# A nanobody against an Acidovorax DUF6916 protein

A histidine on a β-strand, with a valine and a threonine nearby, is the most distinctive residue of the site examined here. The target is a DUF6916 domain-containing protein from Acidovorax, possibly a single domain of it, and the binder is a nanobody. Every structure and binding outcome below is computed, not measured.

Target sequence: MSTTFEPVSAVVGSRFVAHTQHGPVELVLTEATERERGHLPEQFRTPFSLLFHGPDQPRLSQDTYTLDHSELGRVQWMLVPVMPDTRTPNVARYEALFG

Starting nanobody: QVQLQESGGGLVQPGGSLRLSCTASESDVILLKMGWYRQISGKERELVARISMRGSAIDYSDSVKGRFTITRDNTKNTVYLQMNSLKRGDTAVYYCNARILDGLDLEDIWGQGTQVTVSS

Here is the predicted structure of the unmutated complex.
């Protein structure tokens, strides 16, 4: 099933659990942002991105993870590590891109 | 600790408008979402509107869609609720809420509430 923006945007500020080789890792969805469509035909969804915060250890590599969420159920999303925010240098950040 | 200061409540006639404001104190925590809940007498507190840090994720309850507009000014750590076409059923105490992230700790912070009364 394709992921759409509205259900995910409704759960910004909630926890997800990623299943990893180190066991479960809690992530917080901190932002959901739609991107510009440009000239995308109507049948294509608007692209969007999600930003997650996670613990500094373990640090997750770029990969597709199974994530559990109380509202969304089980999803499989690729997470890409991104640079830490200067305000929270001990917090790992990850991006998921859709579209 | 983050504190929320609400203003803008009051008495208004049906069909009238009010604008609520809520300002969060300065801190090192991240304000993930800010919004408004209300408590109609005899009922549980319910979501009215909330908005994410960048304004791209906005939720309204069905009862207020098309009448209320939430906006956010991050330079002032302030959220606004423009309430138009007010009905007697909108009478309630309106509470500002902020969902904050301190490291990985999620918390909900609440204001003291401001009364909105819609009566002729």
């Amino acid at each position: 099933m394709s992921t759409t923006f509205e259900p995910v945007s409704a759960v910004v500020g909630s926890r997800f659990v990623a299943h990893t080789q180190h066991g479960p890792v809690e992530l917080v969805l901190t932002e959901a942002t739609e991107r510009e469509r440009g000239h995308l035909p109507e049948q294509f969804r608007t692209p969007f991105s999600l930003l997650f915060h996670g613990p500094d250890q373990p640090r997750l590599s770029q990969d597709t993870y199974t994530l559990d969420h109380s509202e969304l159920g089980r999803v499989q999303w690729m997470l890409v590590p991104v640079m830490p925010d200067t305000r929270t240098p001990n917090v790992a950040r990850y991006e998921a891109l859709f579209g | 600790q983050v504190q929320l200061q609400e203003s803008g409540g009051g008495l208004v006639q049906p069909g009238g408008s009010l604008r609520l404001s809520c300002t969060a104190s300065e801190s090192d925590v991240i304000l993930l979402k800010m919004g408004w809940y209300r408590q109609i007498s005899g009922k549980e507190r319910e979501l009215v509107a909330r908005i994410s840090m960048r304004g791209s994720a906005i939720d309204y309850s069905d009862s207020v869609k098309g009448r209320f507009t939430i906006t956010r000014d991050n330079t002032k750590n302030t959220v606004y609720l423009q309430m138009n076409s007010l009905k007697r059923g909108d009478t309630a105490v309106y509470y500002c809420n902020a969902r904050i992230l301190d490291g990985l700790d999620l918390e909900d912070i609440w204001g003291q509430g401001t009364q909105v009364t819609v009566s002729s």

Residues are numbered sequentially along each chain, without an antibody numbering scheme. All mutations are in the binder's three recognition loops, CDR1 to CDR3. Each variant is made from the parent, the best design so far, and compared with it.

## CDR2 and the CDR3 contact patch

Ser56→Arg replaces a CDR2 residue that hydrogen-bonds to the backbone of target Ala32. The variant is predicted to engage the target less strongly than the parent. No reliable binding mode emerges, perhaps because the long, charged arginine fits poorly where serine sat.

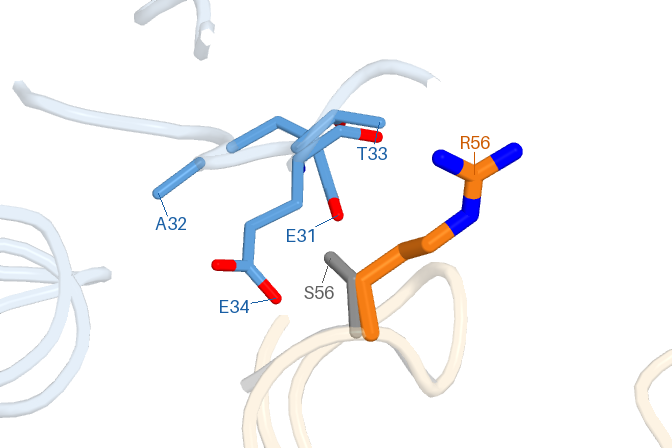
Ser56→Arg, overlaid on the parent's pose near target Glu31, Ala32 and Glu34, with the old side chain gray, the new one orange and target residues blue. Throughout, dashed lines are the polar contacts of just the one model drawn; the text follows the consensus of the predictions, so the two can differ.

Ser56→Pro changes the same serine and comes with Leu104→Met in CDR3. Leu104 rests against target His53, Gly54 and Pro55, and its backbone hydrogen-bonds to target Arg15. The pair is a probable improvement in modelled binding and becomes the parent. Pro56 meets target Phe5 and Ser9, while Met104 keeps leucine's contacts and also reaches target Leu27. Binder Arg54 gains a backbone hydrogen bond with target Ala32, although binder Lys33 and Ala57 lose contacts. Better nonpolar packing at either mutated position could explain the gain.

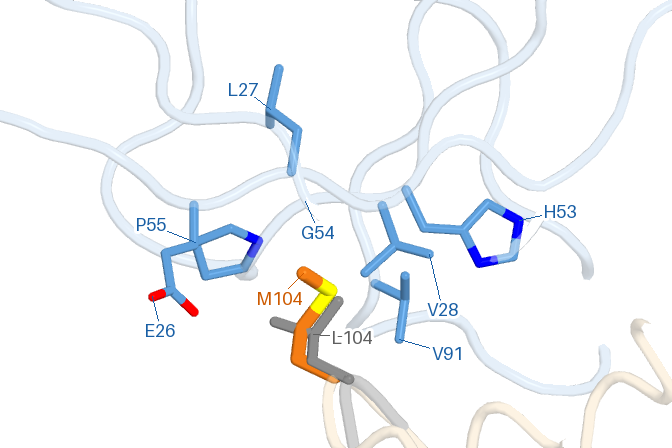
Leu104→Met beside target Leu27, His53, Gly54 and Pro55.

Leu106→Gln alters a CDR3 residue lying against target Gly13, Arg15 and Val28. Predicted binding is diminished. Glutamine hydrogen-bonds to the Gly13 backbone but gives up the packing, which suggests that covering this surface is worth more than the polar bond.

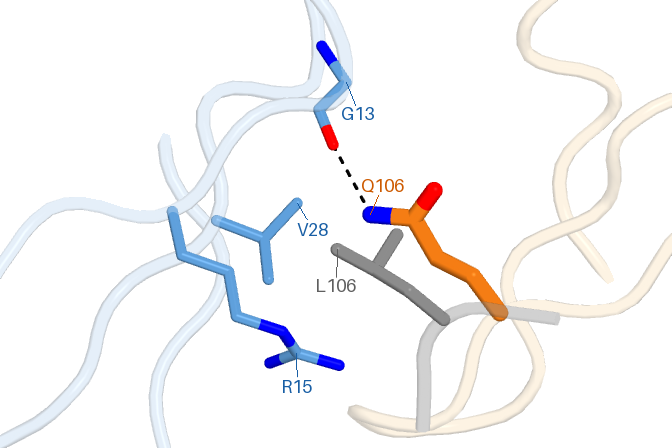
Leu106→Gln with target Gly13, Arg15 and Val28.

Met104→Thr and Leu106→Trp change both of these CDR3 residues, which cover the target's His53 and Val28 areas respectively. The variant is expected to bind far more loosely. It finds no dependable pose; threonine may be too short, tryptophan too bulky, or both.

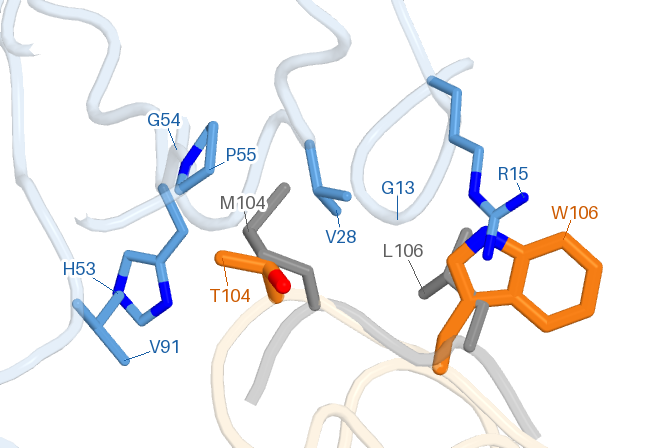
Met104→Thr and Leu106→Trp near target Arg15, Val28, His53 and Pro55.

## The CDR1 edge and the strand surface

Asp28→Tyr in CDR1 is paired with Asp105→Trp in CDR3. The first aspartate only grazes target Arg87 and Thr88, and the second grazes target Arg15. Predicted affinity decreases relative to the parent. Tyr28 leans on Thr88, Trp105 makes no lasting contact, and binder Leu106 loses target Val28. Removing negative charge near two arginines may contribute.

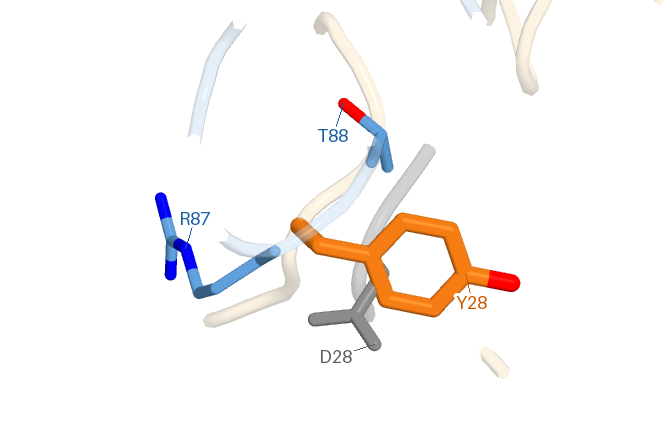
Asp28→Tyr beside target Arg87 and Thr88.

Ser52→Pro changes a CDR2 residue in faint contact with target Val12, while Leu101→Asn changes a CDR3 residue packed against target Val28 and His53. The computed outcome is strongly negative for binding. The complex has no well-defined arrangement. Proline could distort CDR2, and polar asparagine is a poor substitute for leucine on a valine.

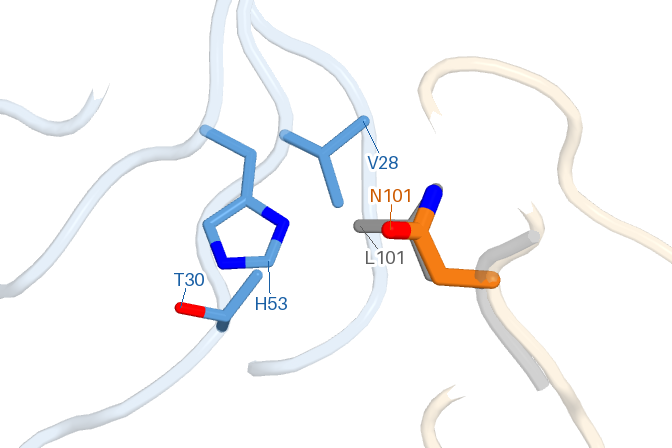
Leu101→Asn with target Val28, Thr30 and His53.

## CDR3 along the His53 patch

Met104→Ile and Leu106→Pro replace the side chains covering target Leu27 and His53 on one hand and target Val28 on the other. This variant is predicted to engage the target much less strongly. It cannot be placed with confidence. Isoleucine branches next to the backbone and proline restricts it, so either might reshape the loop.

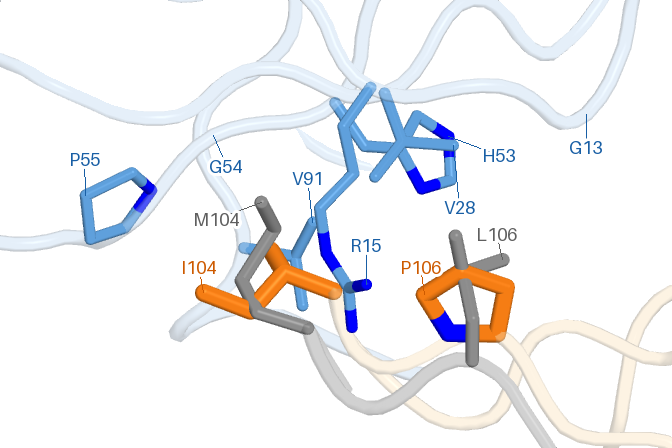
Met104→Ile and Leu106→Pro near target Arg15, Val28, His53 and Pro55.

Met104→Ile next appears with Asp105→Thr, altering both the methionine on the His53 patch and the aspartate that skims target Arg15. The models indicate a probable large impairment. Ile104 retains target Gly54 and Pro55 but loses Leu27, His53 and the backbone bond to Arg15, while Thr105 stays marginal. Binder Arg54 also loses its backbone bond with target Ala32. Isoleucine seems to lack methionine's reach.

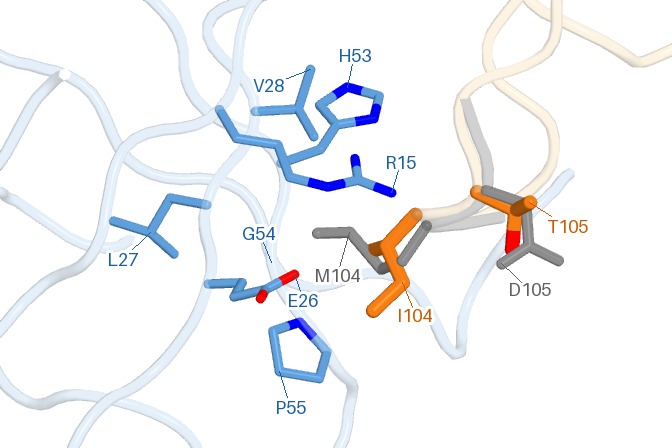
Met104→Ile and Asp105→Thr with target Arg15, Leu27, His53 and Pro55.

Asp28→Thr, at the fringe near target Arg87 and Thr88, accompanies the same Met104→Ile mutation on the His53 patch. Modelled binding is sharply diminished. Thr28 scarcely reaches the target. Ile104 keeps the Arg15 bond this time but again misses Leu27 and His53, and binder Arg54 again loses its Ala32 bond. The recurrence implicates isoleucine, although it is never tested alone.

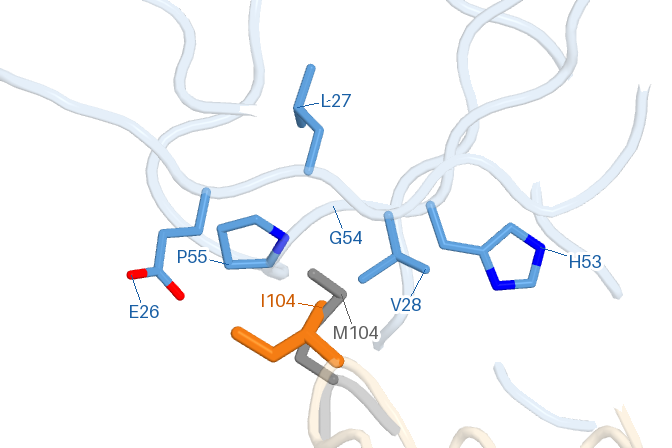
Met104→Ile near target Leu27, His53, Gly54 and Pro55.

## Around target Thr30, Glu31 and His53

Arg54→Gln is combined with Asp105→Tyr, at the aspartate bordering target Arg15. In CDR2, Arg54 forms a salt bridge with target Glu31, packs against Thr30 and Glu31, and hydrogen-bonds to the backbone of Thr30 and Ala32. The variant is expected to bind much more loosely. Gln54 keeps only the packing on Glu31, and Tyr105 has no stable partner. Loss of the arginine's polar network is the likelier cause.

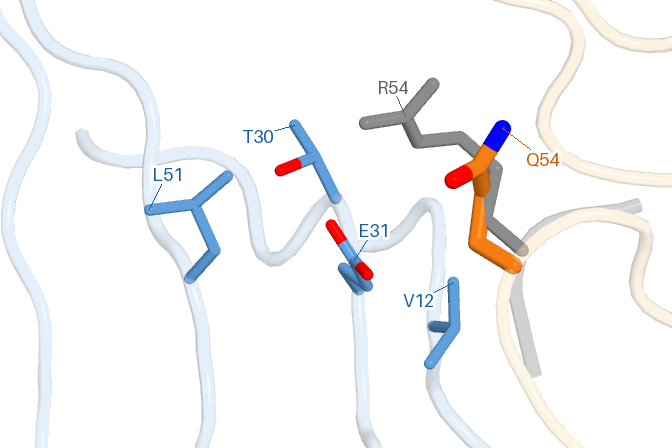
Arg54→Gln beside target Thr30 and Glu31.

Ile30→Asn in CDR1 and Met104→Leu both replace residues that touch target His53. Predicted affinity falls below the parent's. Asn30 hardly meets the histidine, Leu104 does not reach target Leu27, and binder Arg54 loses its Ala32 bond. Binder Lys33 and Arg99 regain hydrogen bonds to the target backbone, but these apparently do not offset the losses.

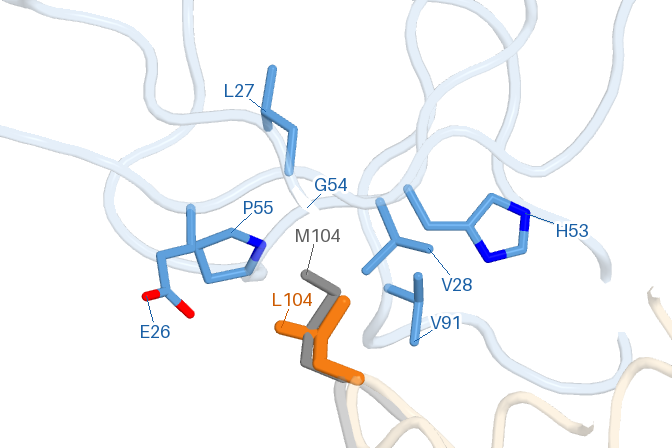
Met104→Leu with target Leu27, His53, Gly54 and Pro55.

Ala57→Glu changes a CDR2 residue that brushes target Ser9 and Ala10, and Leu101→Phe changes the leucine on target Val28 and His53. The computed effect on binding is strongly negative. No convincing pose is found. The phenyl ring may be too large for the leucine's space, though the added charge could also be responsible.

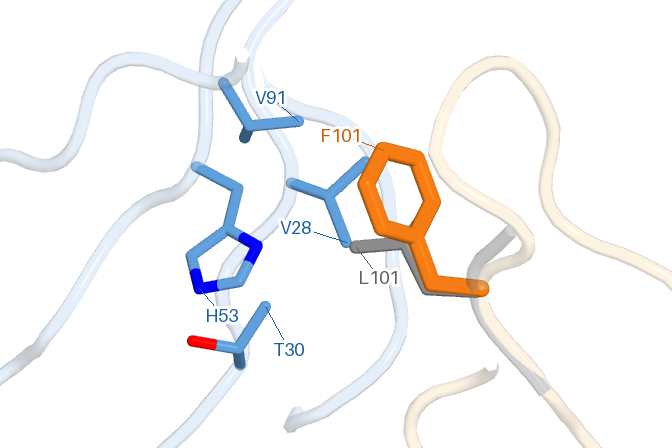
Leu101→Phe, overlaid on the parent's pose near target Val28, Thr30 and His53.

## The N-terminal helix and the periphery

Gly55→Ala adds a methyl group at a CDR2 position that has only slight contact with target Ala32. The variant is predicted to engage the target more strongly and becomes the parent. Ala55 packs against target Ser9 and Val12, while binder Pro56 lets go of Ser9. The methyl probably fills a small gap beside the helix and may also stiffen the loop.

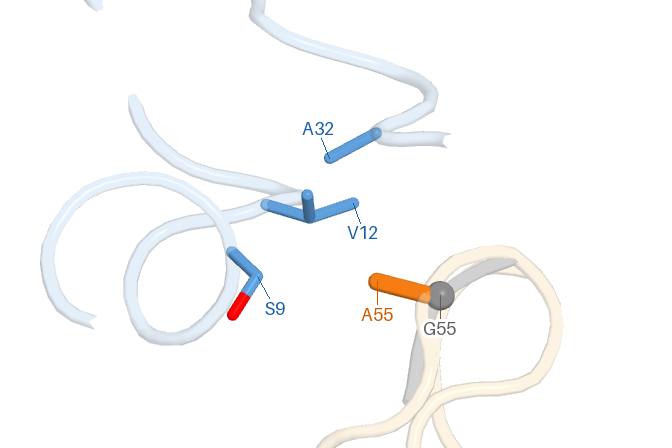
Gly55→Ala among target Ser9, Val12 and Ala32.

Asp28→Ile and Ser52→Asn alter two marginal residues, near target Arg87 and Thr88 and near target Val12 respectively. Together they are a probable impairment of modelled binding. Ile28 packs against Thr88, and Asn52 both touches Val12 and hydrogen-bonds to its backbone. These added contacts do not explain the decline.

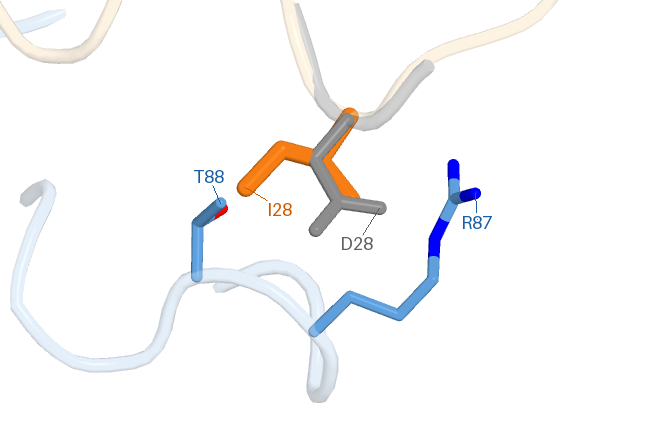
Asp28→Ile beside target Arg87 and Thr88.

Ala57→Lys lengthens the side chain that brushes target Ser9 and Ala10. Predicted binding is essentially preserved, and the parent is retained. Lysine rests against Ala10, suggesting that this edge has room for a long side chain but offers it little.

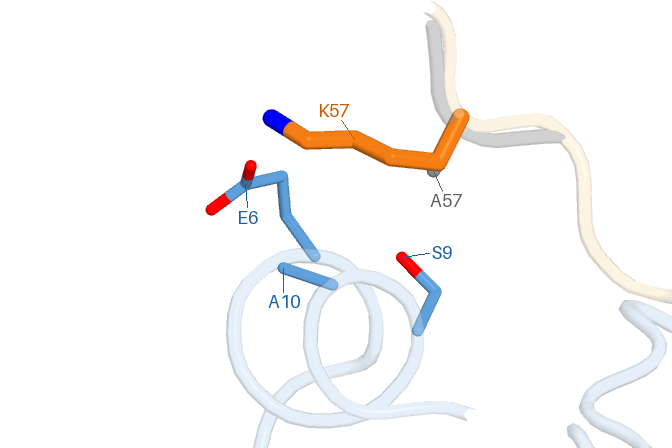
Ala57→Lys near target Glu6, Ser9 and Ala10.

Ser27→Asn changes a CDR1 residue with no regular target contact, alongside Asp28→Ile at the fringe near target Arg87 and Thr88. The variant is expected to bind about as well as the parent, which stays in place. Asn27 remains free and Ile28 only skims Thr88. This tolerance hints that Asn52 caused the earlier decline with Ile28.

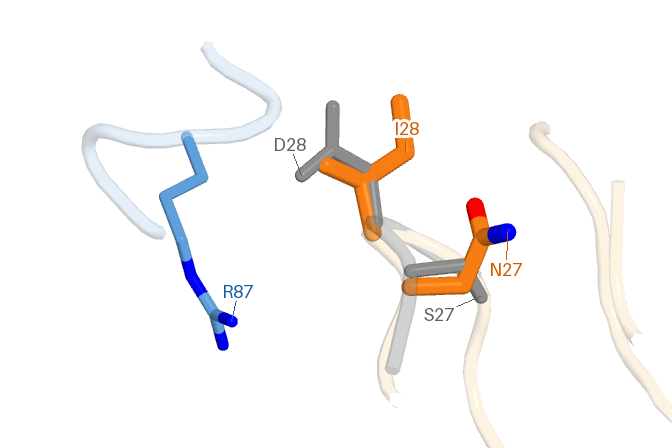
Asp28→Ile and Ser27→Asn near target Arg87.

## The strands from Gly13 to His53

Leu101→His replaces, on its own, the leucine against target Val28 and His53. Predicted affinity decreases steeply. As with asparagine and phenylalanine here, no reliable pose is obtained. The position appears to need both leucine's nonpolar character and its aliphatic shape.

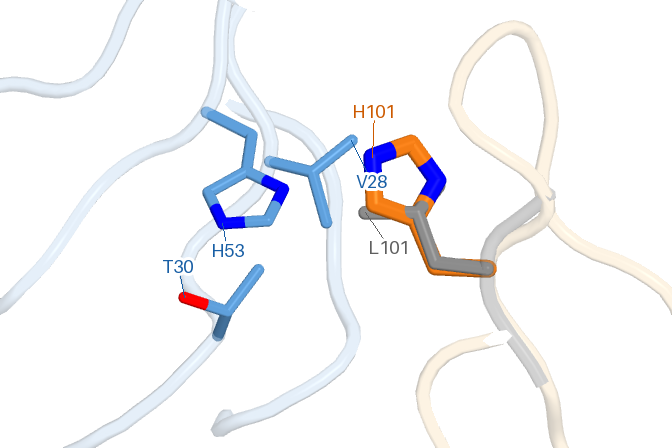
Leu101→His with target Val28, Thr30 and His53.

Arg54→Leu removes the arginine that pairs with target Glu31 and bonds to the backbone of Thr30 and Ala32. The computed outcome is heavily negative for binding. Leucine, like glutamine, keeps only the packing on Glu31, and binder Ala55 loses target Ser9. Arginine's charge and hydrogen bonding probably hold CDR2 in place.

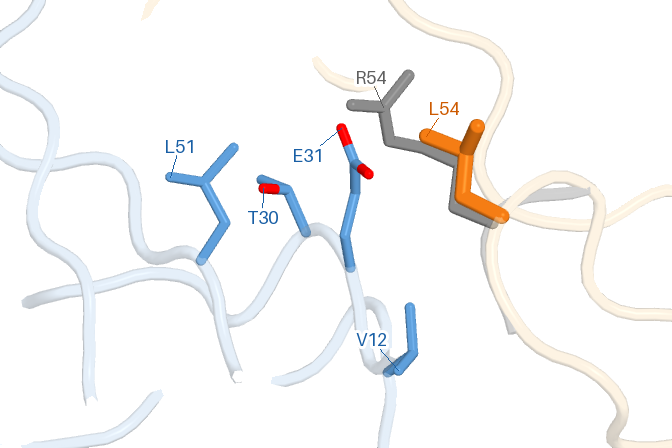
Arg54→Leu beside target Thr30 and Glu31.

Ile30→Leu changes the CDR1 residue packed against target His53, and Arg99→Lys changes a CDR3 residue now only lightly touching target Gly13. The variant is predicted to engage the target more strongly, and both mutations are kept. Leu30 packs against target Thr30 instead, while Lys99 hydrogen-bonds to the Gly13 backbone. Each preserves its chemical class and may improve the fit, but their contributions cannot be separated.

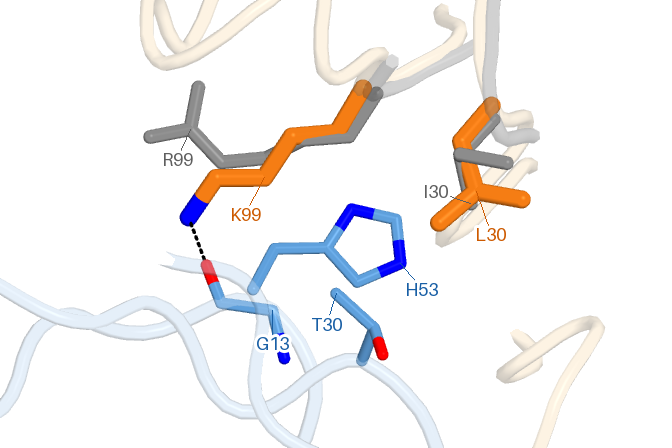
Ile30→Leu and Arg99→Lys with target Gly13, Thr30 and His53.

## What the target asks of a binder

The best design carries Ile30→Leu, Gly55→Ala, Ser56→Pro, Arg99→Lys and Leu104→Met. Its interface is modelled with confidence, and it is predicted to bind far better than the starting nanobody.

Final nanobody: QVQLQESGGGLVQPGGSLRLSCTASESDVLLLKMGWYRQISGKERELVARISMRAPAIDYSDSVKGRFTITRDNTKNTVYLQMNSLKRGDTAVYYCNAKILDGMDLEDIWGQGTQVTVSS

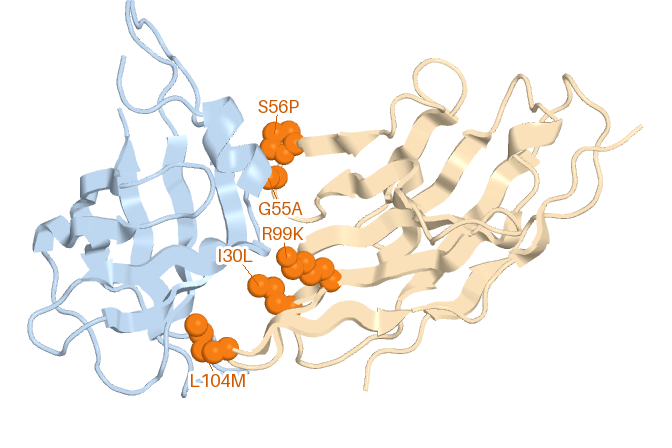
The final complex, with the target pale blue, the binder pale orange and side chains that differ from the start as orange spheres.

The predictions favor aliphatic coverage of the target's strands. In CDR3, this means Leu101 on target Val28 and His53, a long, flexible Met104 reaching from target Leu27 to Pro55, and Leu106 on target Arg15 and Val28. Binder Leu30 and Leu32 extend this surface over target Thr30 and Gly13.

In CDR2, the models favor Arg54 against target Glu31, followed by compact Ala55 and Pro56 against the target's N-terminal helix. Binder Lys99 supplies a hydrogen bond to target Gly13. Binder Asp28 forms a salt bridge with target Arg87 in the final model, yet positions 27, 28 and 57 tolerate some change.

The predictions argue against replacing Arg54, putting histidine at 101 or glutamine at 106, and placing arginine at 56. On the weaker evidence of paired mutations, they also disfavor isoleucine or threonine at 104, asparagine or phenylalanine at 101, tryptophan or proline at 106, and changes to Ser52 or Asp105.